# Nanobody variants against a DUF7718 domain-containing protein

The target is a DUF7718 domain-containing protein from Actinomyces.

Target sequence: MELPDGGYRPPPIHVCEDETYPIDVGPISGPGRHRIVIRLRTYRGRVVDYALQHEWRSSPDDGWQPVFRIDTRHGCIHSHQYHRDRDRETRPIQVLGRNDHAILGASYDESYKQVIDCMEQHFRSWQR

Starting nanobody (numbered sequentially, not by an antibody scheme): DVQLVESGGGLVQPGGSLRLSCAASGRILFIYNVGWFRQAPGKEREFIGAIRAIDDKKYYAVSEKGRFTISRDNSKNTLYLQMNSLRPEDTAVYYCAAQFLGYRIYDVENASYWGQGTLVTVSS

Structure prediction before any mutation:
Amino acid sequence: MELPDGGYRPPPIHVCEDETYPIDVGPISGPGRHRIVIRLRTYRGRVVDYALQHEWRSSPDDGWQPVFRIDTRHGCIHSHQYHRDRDRETRPIQVLGRNDHAILGASYDESYKQVIDCMEQHFRSWQR
Amino acid sequence: DVQLVESGGGLVQPGGSLRLSCAASGRILFIYNVGWFRQAPGKEREFIGAIRAIDDKKYYAVSEKGRFTISRDNSKNTLYLQMNSLRPEDTAVYYCAAQFLGYRIYDVENASYWGQGTLVTVSS
Repeated sequence: MELPDGGYRPPPIHVCEDETYPIDVGPISGPGRHRIVIRLRTYRGRVVDYALQHEWRSSPDDGWQPVFRIDTRHGCIHSHQYHRDRDRETRPIQVLGRNDHAILGASYDESYKQVIDCMEQHFRSWQR
Repeated sequence: DVQLVESGGGLVQPGGSLRLSCAASGRILFIYNVGWFRQAPGKEREFIGAIRAIDDKKYYAVSEKGRFTISRDNSKNTLYLQMNSLRPEDTAVYYCAAQFLGYRIYDVENASYWGQGTLVTVSS
């Protein structure tokens, strides 16, 4: 399914701060470990672009696998629900118009809450 | 949502020491920047110090440098504030706070979750 694109683009990367925060959450329920990788772009202290990805691995020797992601690429806040044995599901959350700069901070806070609050739910969906 | 509960407040004499605890439930505390704030009677809530989640770097208000130490114990999901050489001016309600990553750590308005506070009274 193609995502709607409302035309929002963040400021050019060279005028922004772009940081990545990998946070090892540890086990939740069942085997393996979980982490959240946060990519955050800010302009003059305001969030203008982000990605939040919940990842899992079965052991330290394995690579991290995506479980769930929210990001703001392509003029749309959207999610990806990943699965072990089938194609990911992509769902729009909010279309971002060219003048929607102010929405990004509040949406980051809400997306942060969703990823953290729903890690167990997203992992169960991943296992199906 | 994370719930934060402070404890360890009470009456202490000038020059004394006190250790405050902030126990978290609902979520793992170390996925947030975490810190301590206080509010004295008639004053605005002010920053004491904090720990940044990603690298455990500690930040302290300039006025509290050397007297107060922040620490955390991830196995107990608990944040601590050790206060030494207490003065009457340290009398306040002390609050634990948790903050989403990416915000400025010392800014009161960036805290996402607050405890209900614990009263510290420094008096003879």

All structures and binding outcomes here are a model's in silico predictions, not measurements.

## 1. I31V and Y103I

In the starting nanobody, Ile31 in CDR1 rests against target Ile116 and forms a backbone hydrogen bond with target Tyr112. Tyr103 in CDR3 lies against the target's Tyr108 and Asp109, hydrogen bonding to the latter.

With both replaced, the model rates binding less likely, and the starting design remains the current lead. No reliable pose emerges. Losing the tyrosine's ring and hydroxyl is a plausible cost, but the two substitutions cannot be separated.

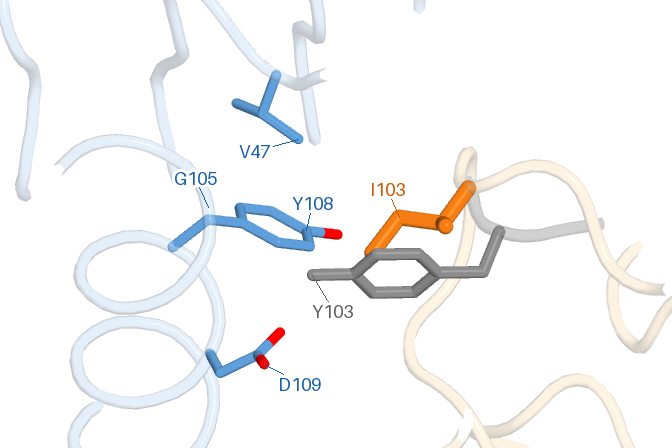
Y103I, with the old side chain in gray, the new one in orange, and target Val47, Gly105, Tyr108 and Asp109 in blue. These views use one predicted model apiece and draw its polar contacts as dashes; the text follows the consensus of the predictions, so the two can differ.

## 2. R27D and G102V

Binder Arg27 in CDR1 forms a salt bridge with target Asp117, while Gly102 in CDR3 only grazes target Tyr21 and Leu40.

This variant is also predicted less likely to bind and is dropped. The model cannot place it with confidence. The new aspartate might repel Asp117, or valine might not fit where glycine does.

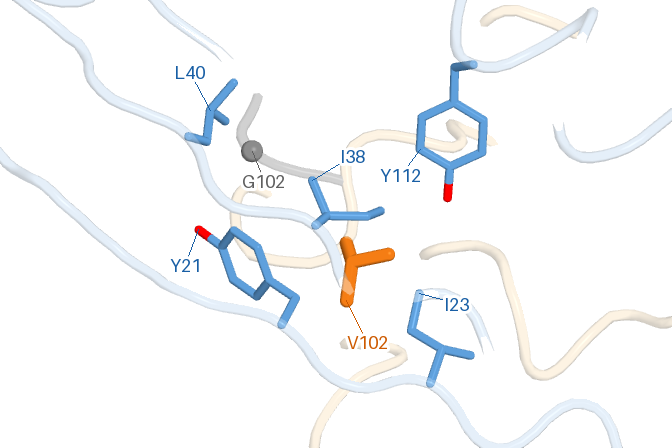
G102V, laid onto the earlier design's pose, near target Tyr21, Ile23, Ile38, Leu40 and Tyr112.

## 3. I31R and Y103N

Binder Ile31, next to target Tyr112 and Ile116, becomes a long, charged arginine. Binder Tyr103, on target Tyr108 and Asp109, becomes a small, polar asparagine.

By the model, binding is less likely, so the current lead stays. Without a trustworthy pose, both the charge beside nonpolar Ile116 and the missing aromatic ring remain only suspects.

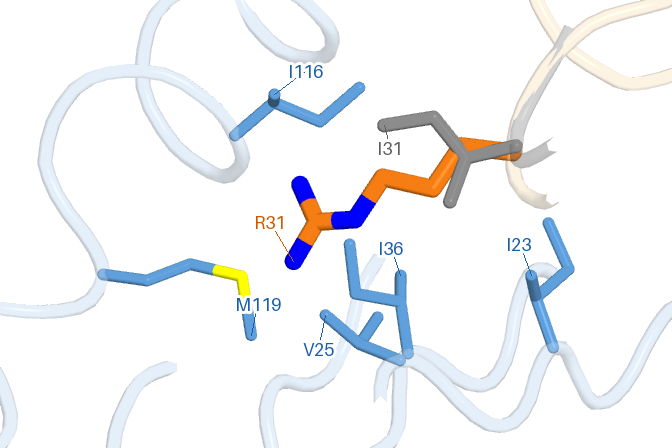
I31R, superimposed on the earlier design's pose, near target Ile23, Val25, Ile36, Ile116 and Met119.

## 4. L101V

Leu101 in CDR3 sits among the target's Tyr21, Ile23 and Tyr112, with a backbone hydrogen bond to target Tyr108.

The valine variant is more likely to bind, by the model, and becomes the current lead. Val101 keeps those contacts and adds target Ile38, while binder Arg27 settles against target Asp117. The shorter, beta-branched side chain probably fits this hydrophobic patch between strands and helix more neatly.

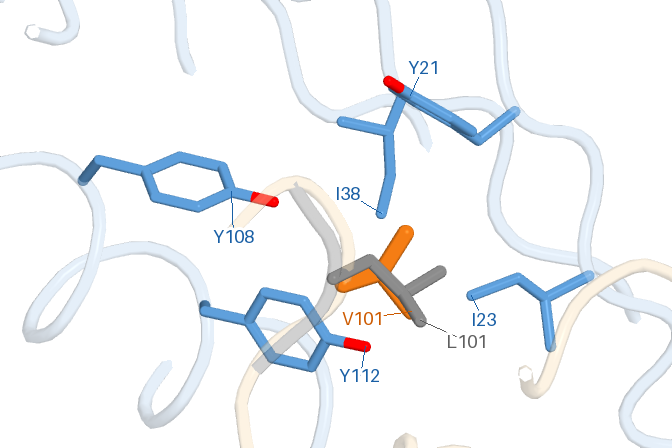
L101V among target Tyr21, Ile23, Ile38, Tyr108 and Tyr112.

## 5. I54Y

Ile54 in CDR2 leans on the target's strand residues Tyr21 and Ile23.

Tyrosine leaves the nanobody about as likely to bind in the model and is not kept. It touches the same residues, suggesting that there is room for a ring but little to gain from one.

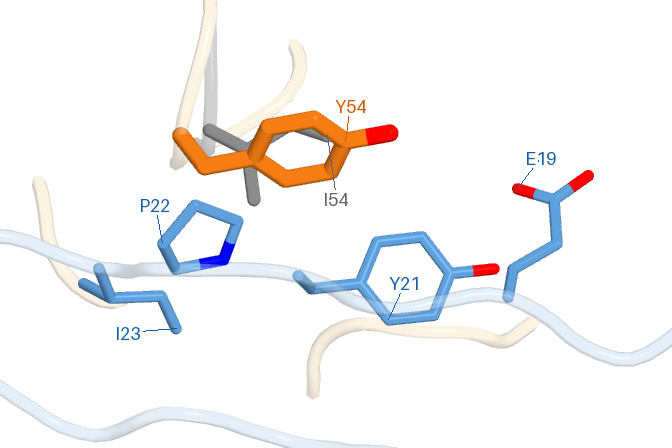
I54Y beside target Glu19, Tyr21, Pro22 and Ile23.

## 6. I31T

Binder Ile31, which contacts target Ile116 and has a backbone hydrogen bond with target Tyr112, becomes a smaller, more polar threonine.

The model finds this variant more likely to bind, so I31T joins L101V in the current lead. Thr31 preserves both interactions, and the changes appear elsewhere. Target Tyr112 gains a contact with binder Tyr32 and a backbone hydrogen bond with binder Val101. Binder Arg27 leaves target Ile116 and Asp117, salt bridge included, for target Ile28. The smaller residue may let the loops sit closer around Tyr112.

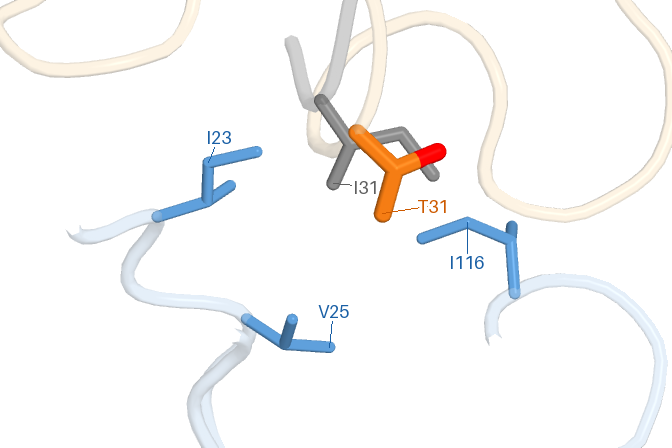
I31T near target Ile23, Val25 and Ile116.

## 7. T31M

A long, flexible methionine replaces binder Thr31, against target Tyr112 and Ile116.

Binding becomes less likely in the model, and threonine stays. Met31 keeps those contacts and reaches target Val25. Binder Arg27 regains its salt bridge with target Asp117, but binder Tyr32 comes off target Tyr112. This partly reverses the previous rearrangement, so seating around Tyr112 may matter more than extra hydrophobic contact.

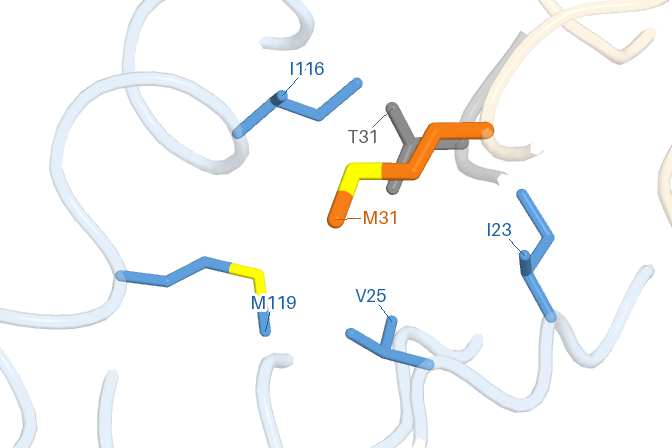
T31M near target Ile23, Val25, Ile116 and Met119.

## 8. F30I

In the current lead, Phe30 in CDR1 only brushes target Ile23 and Asp24.

With isoleucine, the nanobody is predicted more likely to bind, and F30I is carried forward. Ile30 rests on target Val25, perhaps because a compact aliphatic group meets that strand more easily than a rigid ring does.

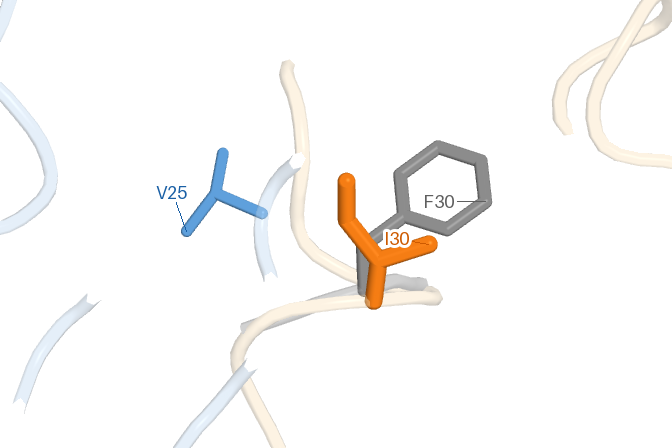
F30I beside target Val25.

## 9. Y103E

Binder Tyr103, which lies on target Tyr108 and hydrogen bonds to target Asp109, becomes glutamate.

The model judges the result less likely to bind, so tyrosine is retained. Glu103 loses both interactions and just skims target Gly45. Elsewhere, binder Phe100 trades target Lys113 for Tyr108, and new hydrogen bonds from binder Tyr32 and Ser112 do not compensate. Glutamate probably suffers both from lacking a ring and from bringing negative charge near Asp109.

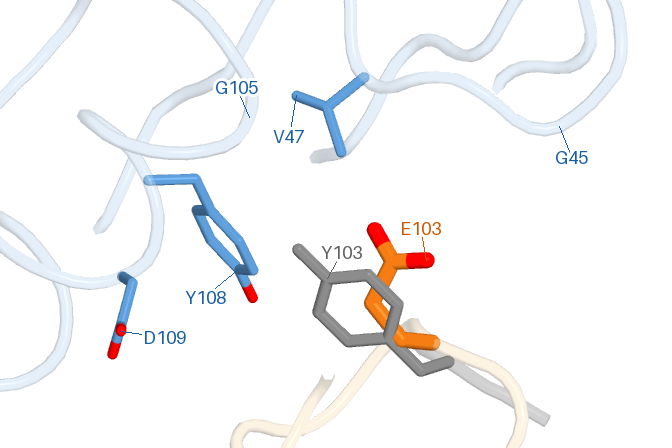
Y103E with target Gly45, Val47, Gly105, Tyr108 and Asp109.

## 10. V101I

Binder Val101 nestles among target Tyr21, Ile23, Ile38 and Tyr112, with backbone hydrogen bonds to target Tyr108 and Tyr112.

One extra carbon makes binding less likely, by the model, and valine stays. Ile101 has the same contacts, so they do not explain the drop. Since leucine also trails valine, a tight size limit is a reasonable guess.

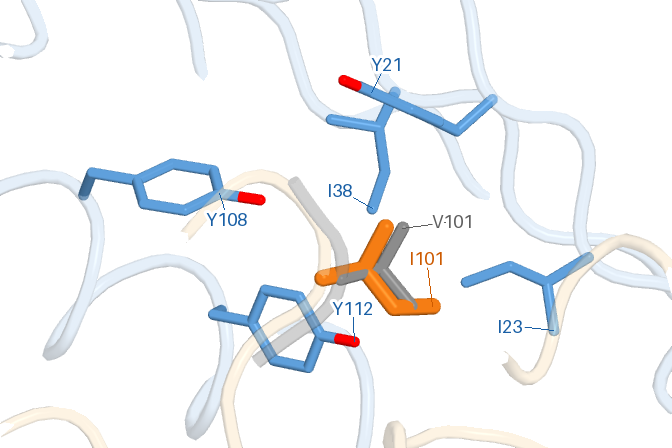
V101I among target Tyr21, Ile23, Ile38, Tyr108 and Tyr112.

## 11. Y32S

Tyr32 in CDR1, resting against target Tyr112, is cut down to serine.

The predicted likelihood of binding is essentially unchanged, and the current lead keeps tyrosine. Ser32 hardly reaches Tyr112, and binder Asp1 comes near the similarly charged target Asp117. The ring seems dispensable, so its contact alone is unlikely to explain the results at binder position 31.

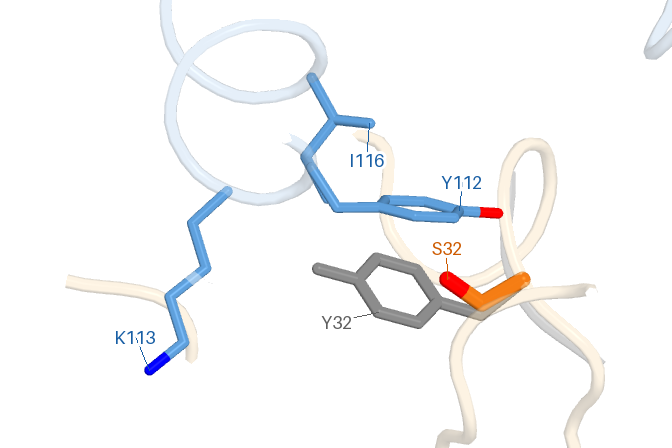
Y32S near target Tyr112, Lys113 and Ile116.

## 12. F100P and Y113W

Both positions belong to CDR3. Binder Phe100 lies across the target's helix residues Asp109, Tyr112 and Lys113, and binder Tyr113 also touches that lysine.

Together the substitutions make binding more likely in the model, and both enter the current lead. Pro100 contacts target Tyr108, Asp109 and Tyr112, while Trp113 covers target Asp109 and Lys113. The binder's N-terminus joins in: Asp1 forms a salt bridge with target Lys113 and a backbone hydrogen bond with target Asp117, and Val2 touches the lysine. Proline may stiffen the loop while tryptophan covers more of the helix, but neither can be credited alone.

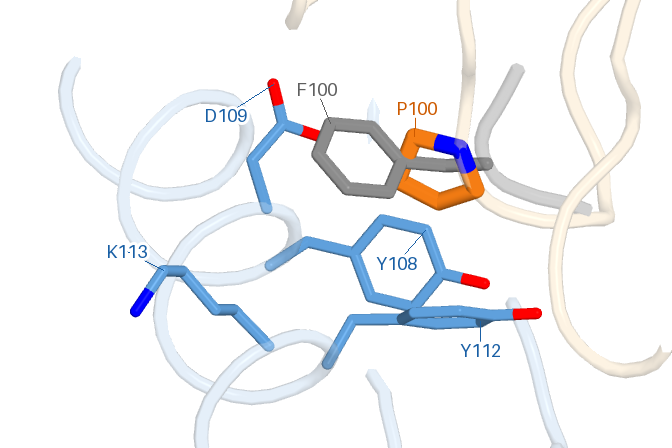
F100P against target Tyr108, Asp109, Tyr112 and Lys113.

## 13. G102F

Binder Gly102, in only faint contact with target Tyr21 and Leu40, becomes phenylalanine.

This variant is less likely to bind, according to the model, and is set aside. Phe102 reaches target Leu40, Thr42 and Val47, but the current lead's salt bridge between binder Arg27 and target Glu120 disappears. Added bulk may shift the pose, or the loop may need glycine's flexibility. Either would also fit the variant containing G102V.

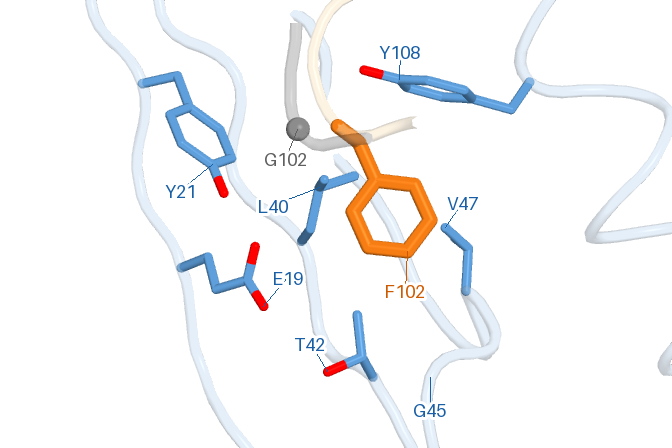
G102F with target residues including Tyr21, Leu40, Thr42 and Val47.

## 14. P100N and W113R

Binder Pro100 sits on target Tyr108, Asp109 and Tyr112, and binder Trp113 on target Asp109 and Lys113.

Replacing both leaves the nanobody far less likely to bind, by the model, so neither substitution is kept. Asn100 hydrogen bonds to Asp109 and still touches Tyr112 but loses Tyr108. Arg113 puts its positive charge against target Lys113. Binder Asp1 and Ser112 lose hydrogen bonds to target Asp117 and Asp109 respectively, and binder Val2 leaves the lysine. Repulsion and poorer packing could both contribute.

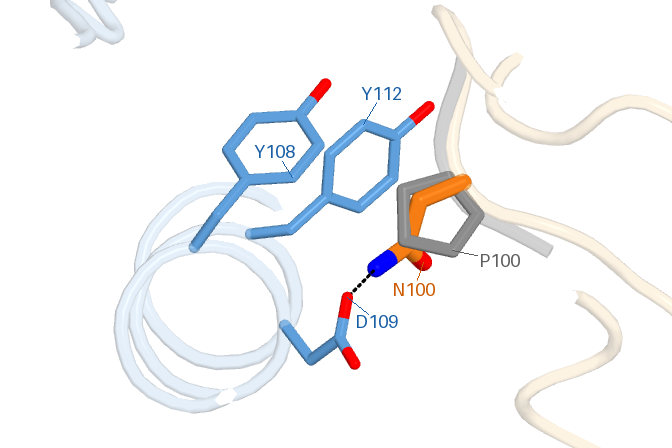
P100N against target Tyr108, Asp109 and Tyr112.

## 15. I54V

Binder Ile54, now touching only target Tyr21, is shortened to valine.

The model considers binding about equally likely, and isoleucine stays. Val54 holds the same contact. Taken with I54Y, this suggests that the position tolerates a range of sizes.

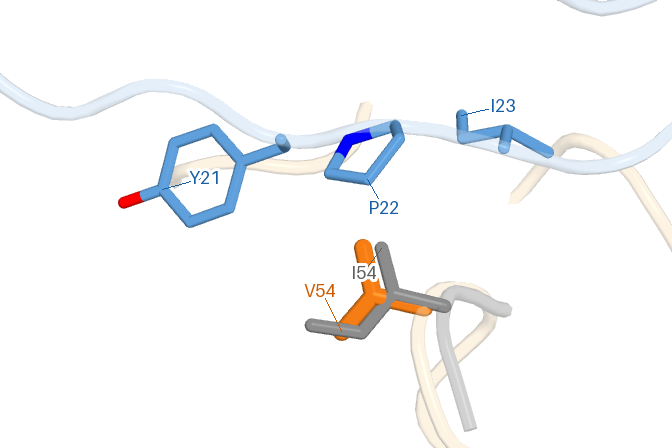
I54V beside target Tyr21, Pro22 and Ile23.

## 16. Q99L

Gln99 in CDR3 has no consistent contact with the target.

With leucine there, the variant is predicted less likely to bind, and glutamine is retained. Leu99 makes no steady contact either, yet two salt bridges vanish: binder Asp1 with target Lys113, and binder Arg27 with target Glu120. Glutamine may support the shape of the loops from within the nanobody.

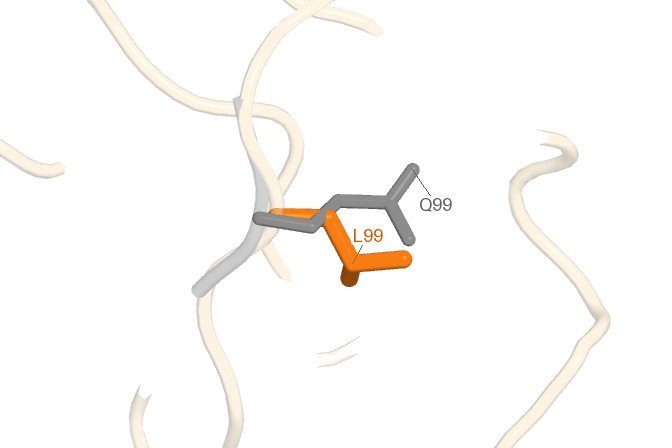
Q99L, with no target residue close enough to be drawn.

## The best design and what the predictions favor

The best design is variant 12, carrying F30I, I31T, F100P, L101V and Y113W. By the model, it is far more likely to bind than the start, and its interface is predicted with confidence.

Final sequence: DVQLVESGGGLVQPGGSLRLSCAASGRILITYNVGWFRQAPGKEREFIGAIRAIDDKKYYAVSEKGRFTISRDNSKNTLYLQMNSLRPEDTAVYYCAAQPVGYRIYDVENASWWGQGTLVTVSS

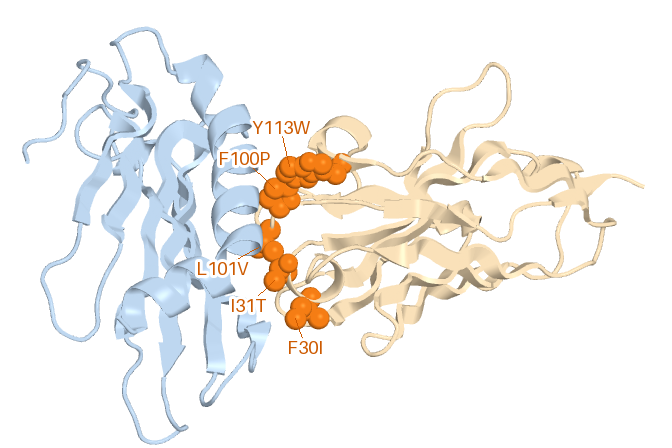
The whole final complex, with the target in pale blue, the binder in pale orange, and side chains that differ from the start as orange spheres.

The predictions favor a CDR3 that fits closely against the target's helix from Tyr108 to Lys113 and the neighboring strands. At binder position 101, valine suits the hydrophobic patch better than leucine or isoleucine. Glycine is preferred at 102, and tyrosine at 103, where it contacts target Val47 and Tyr108 and hydrogen bonds to target Asp109. Binder Pro100 and Trp113 are favored as a pair, and Gln99 appears to help indirectly.

In CDR1, the model prefers a small threonine at 31, beside target Tyr112 and Ile116. It also prefers isoleucine to phenylalanine at 30, although that residue is not among the final design's main contacts. Salt bridges from binder Asp1 to target Lys113 and from binder Arg27 to target Glu120 accompany the packing. Binder positions 32 and 54 tolerate the substitutions tried.

The predictions argue against extra bulk at binder positions 31, 101 and 102, an acidic residue at 103, and probably a positive charge beside target Lys113. They favor fit over reach: Met31 and Phe102 each touch more of the target, yet both lower the predicted likelihood of binding.